# Substitutions in a minibinder against a putative bacterial aldolase

The target was a putative 4-hydroxy-4-methyl-2-oxoglutarate aldolase from bacteria.

Target sequence: MITPNKTAEILGKFPTATIYEAAGKVGDMSPNIRPIVPEKSLSGIAYTVKIFPNDTKAVILALEEAPKGSVLVIDAGGTNRSAVWGGSSSLVSSIRGIAGCVTNGSVRDVRELIKIGIPVYAAGISPRGTLKNHEGWSKKTISVGGVSISTGDYIIADEDGVLVVEASMGIKLCELAEKQFEAEHLREKRIKMGETLSTILGIEKSGN

Starting binder sequence: SEQEEEIQDLLRSLEQAEIDNQYLLAQNRRRFGGSNSPAAQADLAEVYKDYREYKSELEELLAAARAQ

This is the structural model for those sequences.
Amino acid sequence: MITPNKTAEILGKFPTATIYEAAGKVGDMSPNIRPIVPEKSLSGIAYTVKIFPNDTKAVILALEEAPKGSVLVIDAGGTNRSAVWGGSSSLVSSIRGIAGCVTNGSVRDVRELIKIGIPVYAAGISPRGTLKNHEGWSKKTISVGGVSISTGDYIIADEDGVLVVEASMGIKLCELAEKQFEAEHLREKRIKMGETLSTILGIEKSGN
Amino acid sequence: SEQEEEIQDLLRSLEQAEIDNQYLLAQNRRRFGGSNSPAAQADLAEVYKDYREYKSELEELLAAARAQ
Repeated sequence: MITPNKTAEILGKFPTATIYEAAGKVGDMSPNIRPIVPEKSLSGIAYTVKIFPNDTKAVILALEEAPKGSVLVIDAGGTNRSAVWGGSSSLVSSIRGIAGCVTNGSVRDVRELIKIGIPVYAAGISPRGTLKNHEGWSKKTISVGGVSISTGDYIIADEDGVLVVEASMGIKLCELAEKQFEAEHLREKRIKMGETLSTILGIEKSGN
Repeated sequence: SEQEEEIQDLLRSLEQAEIDNQYLLAQNRRRFGGSNSPAAQADLAEVYKDYREYKSELEELLAAARAQ
């Protein structure tokens, strides 16, 4: 029997572009959400957090509550002026088995984040800190990067960006991603043997 | 000023909350094929309930910021 954590692990073996194609070309977050920790791909189970602007109390509480293997997906509330994640959050994550962070907000302590090595994907970088006054929300369905995320959805990310897979589709998508990956490998072999991309993809040429 | 920054952040957050709400409602249509099934309606109700609660809290924060 395949568990959600195992499903995330399997999906994480594929490039986000491969999963995107296999999923029917859905689930891609806005391209402005970029990897802050270079060459660190991410796979895990979404734990959603929605903060009030410039207030990270909900993030701190989520770091304590989220299960091992969770990816904290933080909706920063429409502003990226302050950092919603820094070195302490990454350090806690490394200790508690939090798989990483995805936010439409900003982060800080970039050198320390890289050293700790927890994957972080964000829309900005800012040294400005936050308040910790309002509890915010966790485990609600949120929108980040133009994609709906519920706690329990799968988060896969790499150098190309962040992809969300609905919880109900995870197991099936493992199968579909494998098929897509094999098809891409076969395409590469055909190119190396001299076939043109127009031939491989079945693209008609003008004036025929 | 700090007060003006807070007010502007809260106003932007209110605008973003409405945008997000519209997006989540559109995702319901995609997920349920536009049906009015009990499952689709329960999801819509939860989306709208969460939006109203978040918006109400933002409005309280905004009123407090303006009163300073």

All structures and binding effects described here, however plausible, were computed rather than measured.

## Helix 1 beside target Ser143 and Ser148

The first trial made the substitution Leu24→Ser in binder helix 1, where the leucine rested against target Ser148. Predicted affinity decreased sharply, and the starting sequence remained the working design. The binder adopted a different pose, with Ser24 touching target Ser143 and Ser148 and hydrogen-bonding to the former. That bond was probably a poor exchange for leucine's nonpolar bulk.

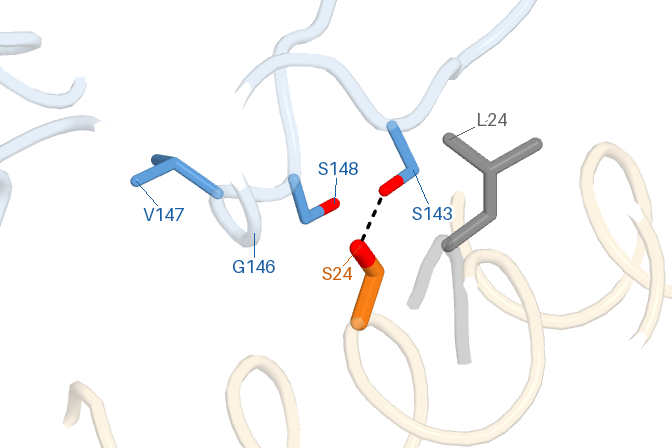
Leu24→Ser, with the old binder laid onto the new pose, showing the old side chain in gray, the new one in orange and target Ser143, Gly146, Val147 and Ser148 in blue. The close-ups each come from a single predicted structure, whose polar contacts are dashed; the text follows the consensus of the predictions, so the two can differ.

Trial 2 combined Tyr23→Ala in helix 1 with Glu57→Arg in helix 2. The tyrosine had covered target Gly146 and Val147 and hydrogen-bonded to the Gly146 backbone, while the glutamate lay against target Phe52. The variant scored level with the working design and was not kept. Ala23 only grazed target Ser148, Arg57 still met target Phe52, and binder Gln27 gained a hydrogen bond to Ser148. The tyrosine's contacts seemed dispensable, although opposing effects could have cancelled.

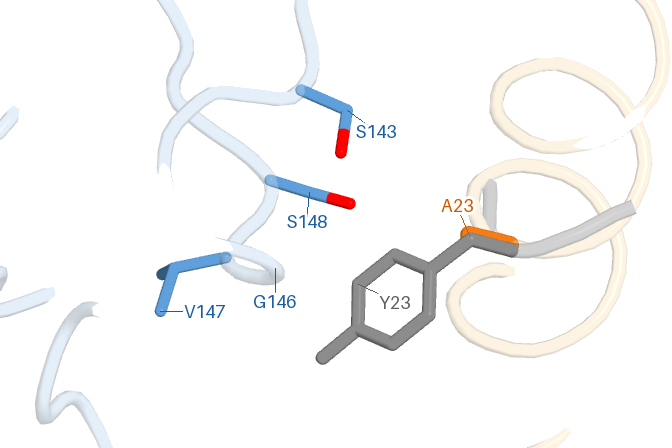
Tyr23→Ala, with target Ser143, Gly146, Val147 and Ser148.

Trial 3 replaced the same tyrosine alone, as Tyr23→Val. The substitution was computed to be favorable and entered the working design. Val23 sat against target Ser143 and Val147, while the backbone hydrogen bond disappeared, as did a salt bridge between binder Glu46 and target Lys140. A compact, branched, nonpolar side chain may have fitted this strand surface better than a long aromatic one.

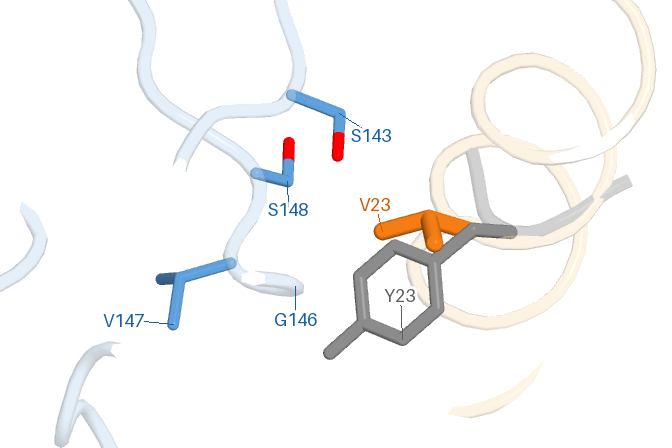
Tyr23→Val, with target Ser143, Gly146, Val147 and Ser148.

One helical turn along, Gln27→Asn shortened a side chain that touched target Ser148 and hydrogen-bonded to target Glu166. Predicted affinity increased, and the substitution was carried forward. Asn27 stayed against Ser148 and hydrogen-bonded to it instead of Glu166. Glutamine had made a similar bond in trial 2 without a net gain, so the advantage may have lain in making it with a shorter, less flexible side chain.

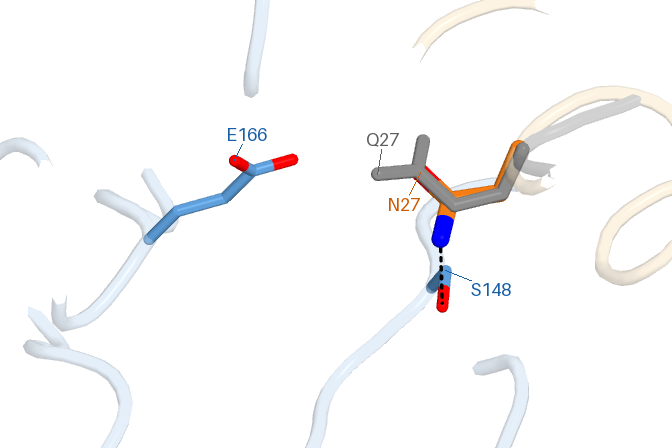
Gln27→Asn, with target Ser148 and Glu166.

## The surface around target Phe52, Pro53 and Arg81

Trial 5 introduced Tyr54→Arg in helix 2. The tyrosine lay among target Lys50, Phe52 and Trp137 and hydrogen-bonded to the backbone of target Ile51. This variant scored far below the working design and was dropped. Arg54 preserved the backbone bond and the Lys50 and Trp137 contacts but lost Phe52, and binder Asp9 lost its salt bridge to target Arg81. The aromatic ring probably supplied packing that a flexible, charged chain could not reproduce.

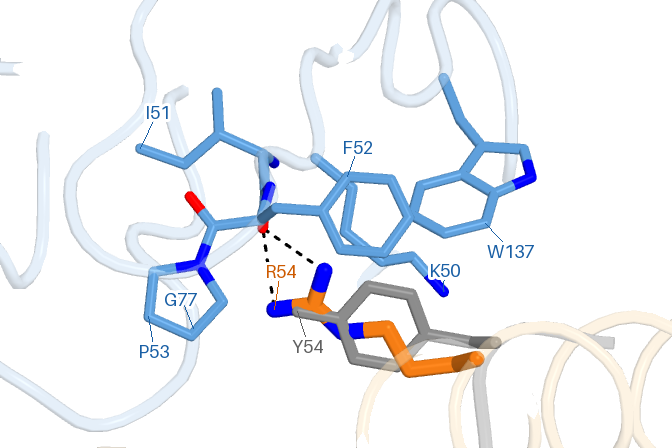
Tyr54→Arg, with target residues including Lys50, Ile51, Phe52 and Trp137.

Near the start of helix 1, Glu5→Val removed an acid that leaned on target Arg81 and formed salt bridges with it and target Arg128. Predicted affinity was essentially unchanged, and Glu5 stayed. Val5 still touched Arg81, and binder Asp9 now packed against that arginine too. The salt bridges may have contributed little overall, as is common for charges that water can solvate.

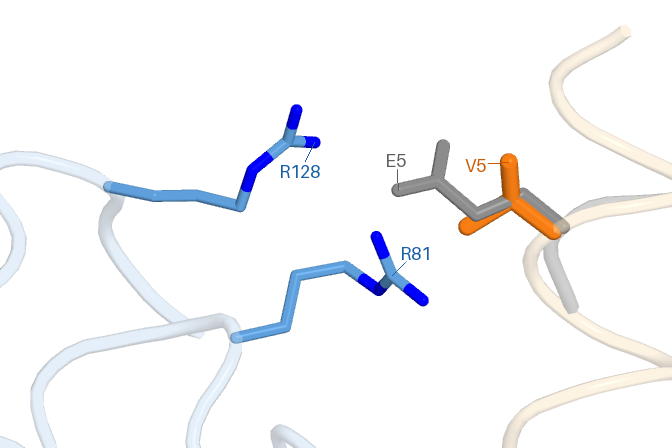
Glu5→Val, with target Arg81 and Arg128.

Trial 7 paired Ser13→Val with Val23→Gln, both in helix 1. The serine touched target Pro53 and hydrogen-bonded to the backbone of target Gly77, while Val23 rested on target Ser143. The pair was expected to reduce affinity and was not adopted. Val13 contacted target Pro53, Gly77 and Thr79 without the hydrogen bond, and Gln23 kept Ser143 while bonding to target Ser148. Elsewhere in the binder, Leu24 lost its contact with Ser148, Asn27 its bond to Ser148, and Tyr54 its bond to target Ile51. Glutamine may have competed with its neighbors, but neither substitution was tested alone.

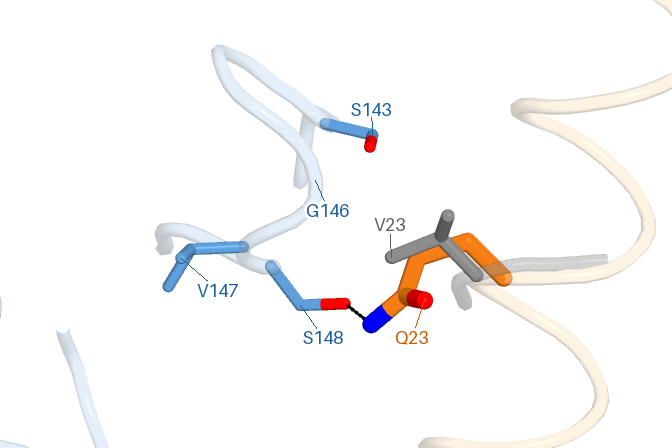
Val23→Gln, with target Ser143, Gly146, Val147 and Ser148.

Late in helix 2, Leu61→Met altered a residue adjoining target Phe52. The change was computed to be neutral, so leucine was retained. Met61 reached target His134 as well as Phe52, suggesting that either nonpolar side chain covered this spot adequately.

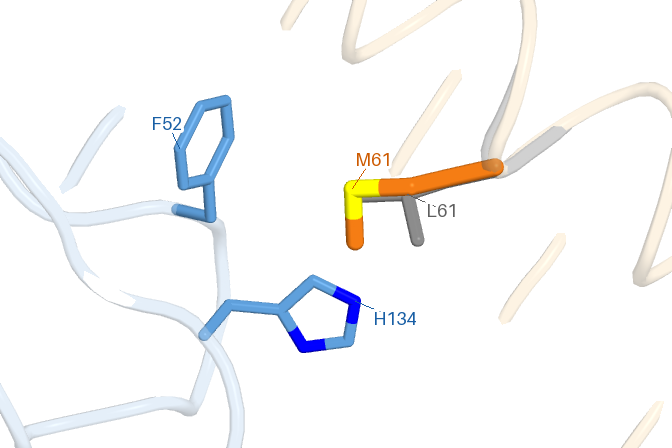
Leu61→Met, with target Phe52 and His134.

## The target's strands and Trp137

Trial 9 combined Leu24→Val with Val47→Ile. In the working design, Leu24 lay against target Thr141 and Ser148, whereas Val47 in helix 2 had no stable target contact. Predicted affinity decreased greatly, and both substitutions were discarded. The pose changed, placing Val24 against target Ile142 and Ser143, and Ile47 against target Lys50 and Trp137. As in the first trial, a shorter residue 24 accompanied a displaced binder, suggesting that leucine's reach helped set the pose, although Ile47 could also have contributed.

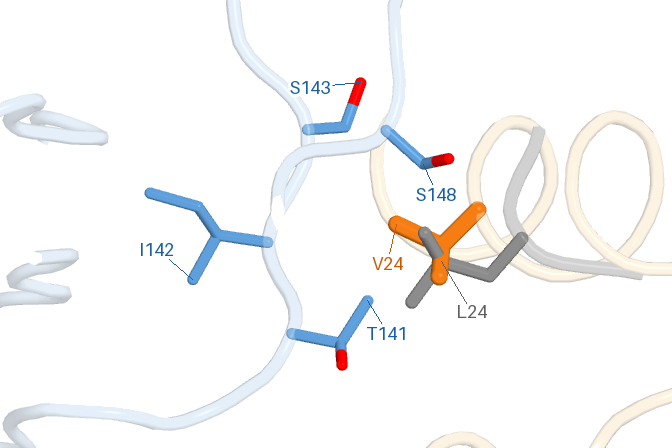
Leu24→Val, with target Thr141, Ile142, Ser143 and Ser148.

Trial 10 tested Val23→Arg at the helix 1 position resting on target Ser143. It scored below the working design, which kept valine. Arg23 touched target Gly146 instead, and binder Glu5 no longer packed against target Arg81. Together with the tyrosine and glutamine variants, this suggested that long side chains fitted here less well than valine.

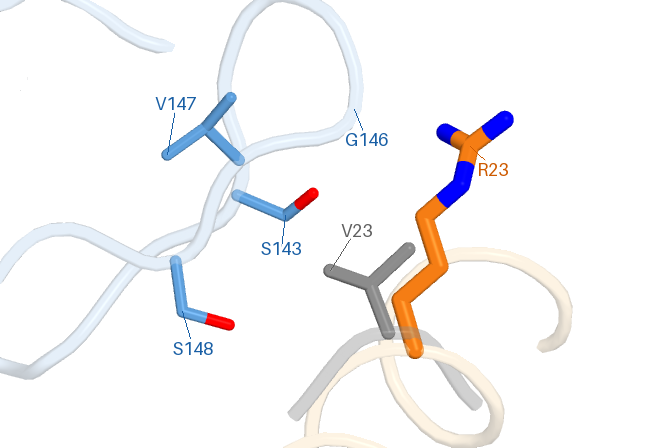
Val23→Arg, with target Ser143, Gly146, Val147 and Ser148.

Arg31→Ser and Tyr54→Leu came together in trial 11. Arg31 in helix 1 only brushed target Glu166, while Tyr54 engaged target Lys50, Ile51, Phe52 and Trp137. The combination was computed to be highly unfavorable and was set aside. No reliable pose emerged, so new contacts could not be assigned. Leucine lacks both tyrosine's ring and its hydroxyl, a plausible cause given trial 5, but the loss of Arg31 may also have mattered.

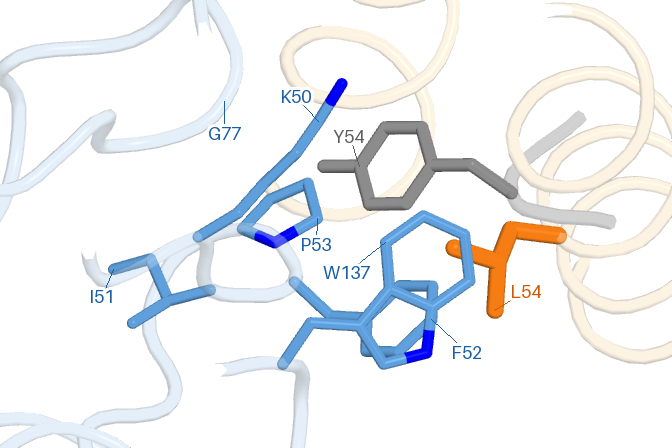
Tyr54→Leu, with the variant laid onto the earlier design's pose beside target Lys50, Ile51, Phe52 and Trp137.

Trial 12 made Glu53→Arg and Lys55→Arg in helix 2. The glutamate lay against target Trp137, and the lysine made no lasting contact with the target. Together they were expected to reduce affinity severely, and neither was kept. The binder could not be placed with confidence. Reversing the charge at position 53 might have been unwelcome on a surface bearing target Lys50 and Lys140, but the two substitutions were not separated.

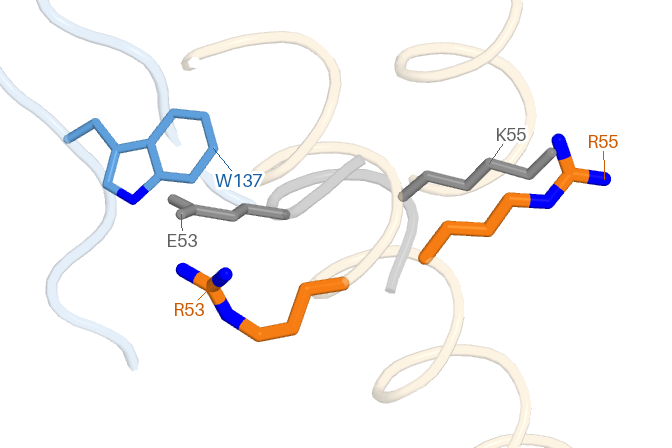
Glu53→Arg and Lys55→Arg, with the variant laid onto the earlier design's pose beside target Trp137.

## The target's loops at Gly77, Glu166 and Arg81

In trial 13, Ser13→Phe replaced the small helix 1 residue that touched target Pro53 and bonded to the target Gly77 backbone. Predicted affinity decreased steeply, so serine remained. The variant had no dependable pose from which to read contacts. A large ring probably could not fit so close to these loops, and it could not supply serine's hydrogen bond.

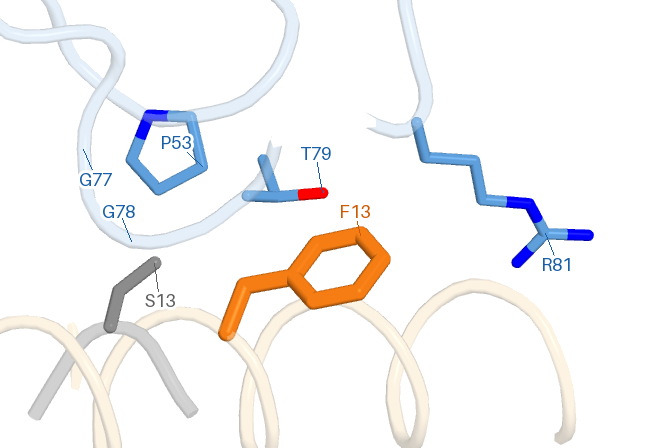
Ser13→Phe, with target Pro53, Gly77, Gly78, Thr79 and Arg81.

Arg31→Tyr then changed the helix 1 residue that made only glancing contact with target Glu166. The variant scored far below the working design and was not carried forward. Tyr31 settled against Glu166, and binder Asp20 gained a salt bridge to target Lys50. These contacts did not explain the result, although removing a positive charge near the glutamate may have been costly.

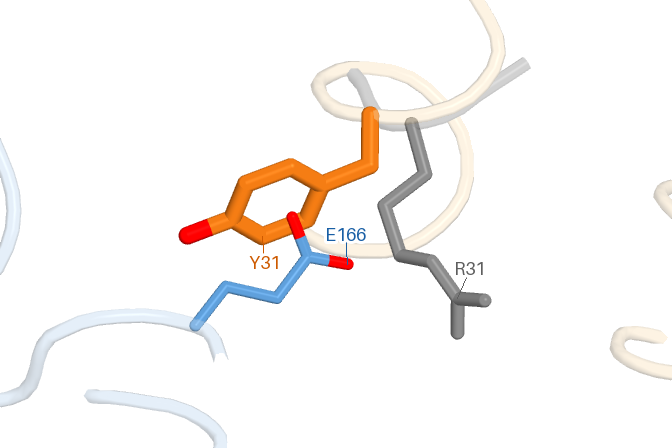
Arg31→Tyr, with target Glu166.

Trial 15 combined Gln8→Glu in helix 1 with Glu57→Gly in helix 2. The glutamine had no consistent target contact, and Glu57 rested on target Phe52. The pair was expected to enhance affinity, and both substitutions entered the working design. Glu8 formed a salt bridge with target Arg81, and binder Asp9 gained packing against target Thr79 and Arg81. Gly57 scarcely reached Phe52, and binder Glu53 lost contact with target Trp137. The added acid beside Arg81 offered a plausible explanation, but neither substitution was isolated.

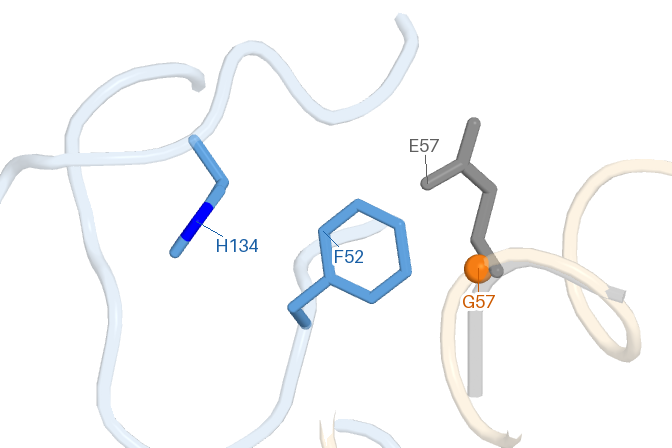
Glu57→Gly, with target Phe52 and His134.

## The whole interface

The best design carried Gln8→Glu, Tyr23→Val, Gln27→Asn and Glu57→Gly. It scored far above the starting design, and its interface was predicted with confidence.

Final binder sequence: SEQEEEIEDLLRSLEQAEIDNQVLLANNRRRFGGSNSPAAQADLAEVYKDYREYKSGLEELLAAARAQ

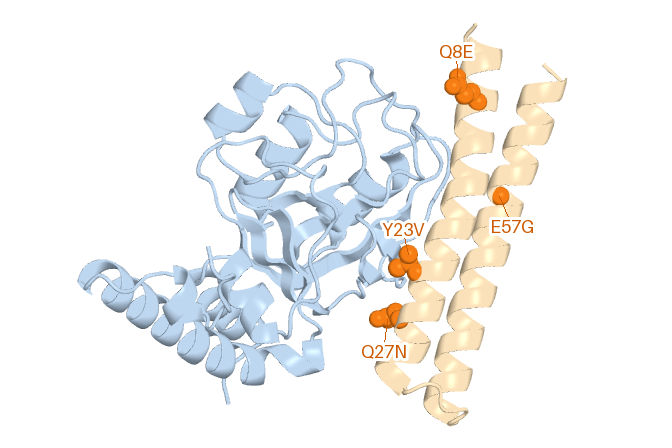
The whole final complex, with the target in pale blue, the binder in pale orange and the side chains that differ from the start as orange spheres.

The predictions favored an aromatic anchor at binder position 54, where tyrosine packed among target Lys50, Phe52 and Trp137 and bonded to the Ile51 backbone. Nonpolar binder residues at 58 and 61 also covered Phe52, with leucine and methionine interchangeable at 61. Along the target strands bearing Ser143 and Ser148, the preferred binder residues were a compact valine at 23, leucine at 24 and a short hydrogen-bonding amide at 27. A small serine at binder position 13 suited the loops at target Pro53 and Gly77. Acids at binder positions 5, 8 and 9 paired with target Arg81, although Glu5 was replaceable when tested.

The predictions disfavored shortening binder Leu24, replacing Tyr54, or putting a bulky ring at 13, a long side chain at 23 or tyrosine in place of Arg31. Arginines introduced together at 53 and 55 were also disfavored. Extra contacts alone were a poor guide to predicted affinity, which appeared to depend more on side chains of suitable size that preserved the binder's pose.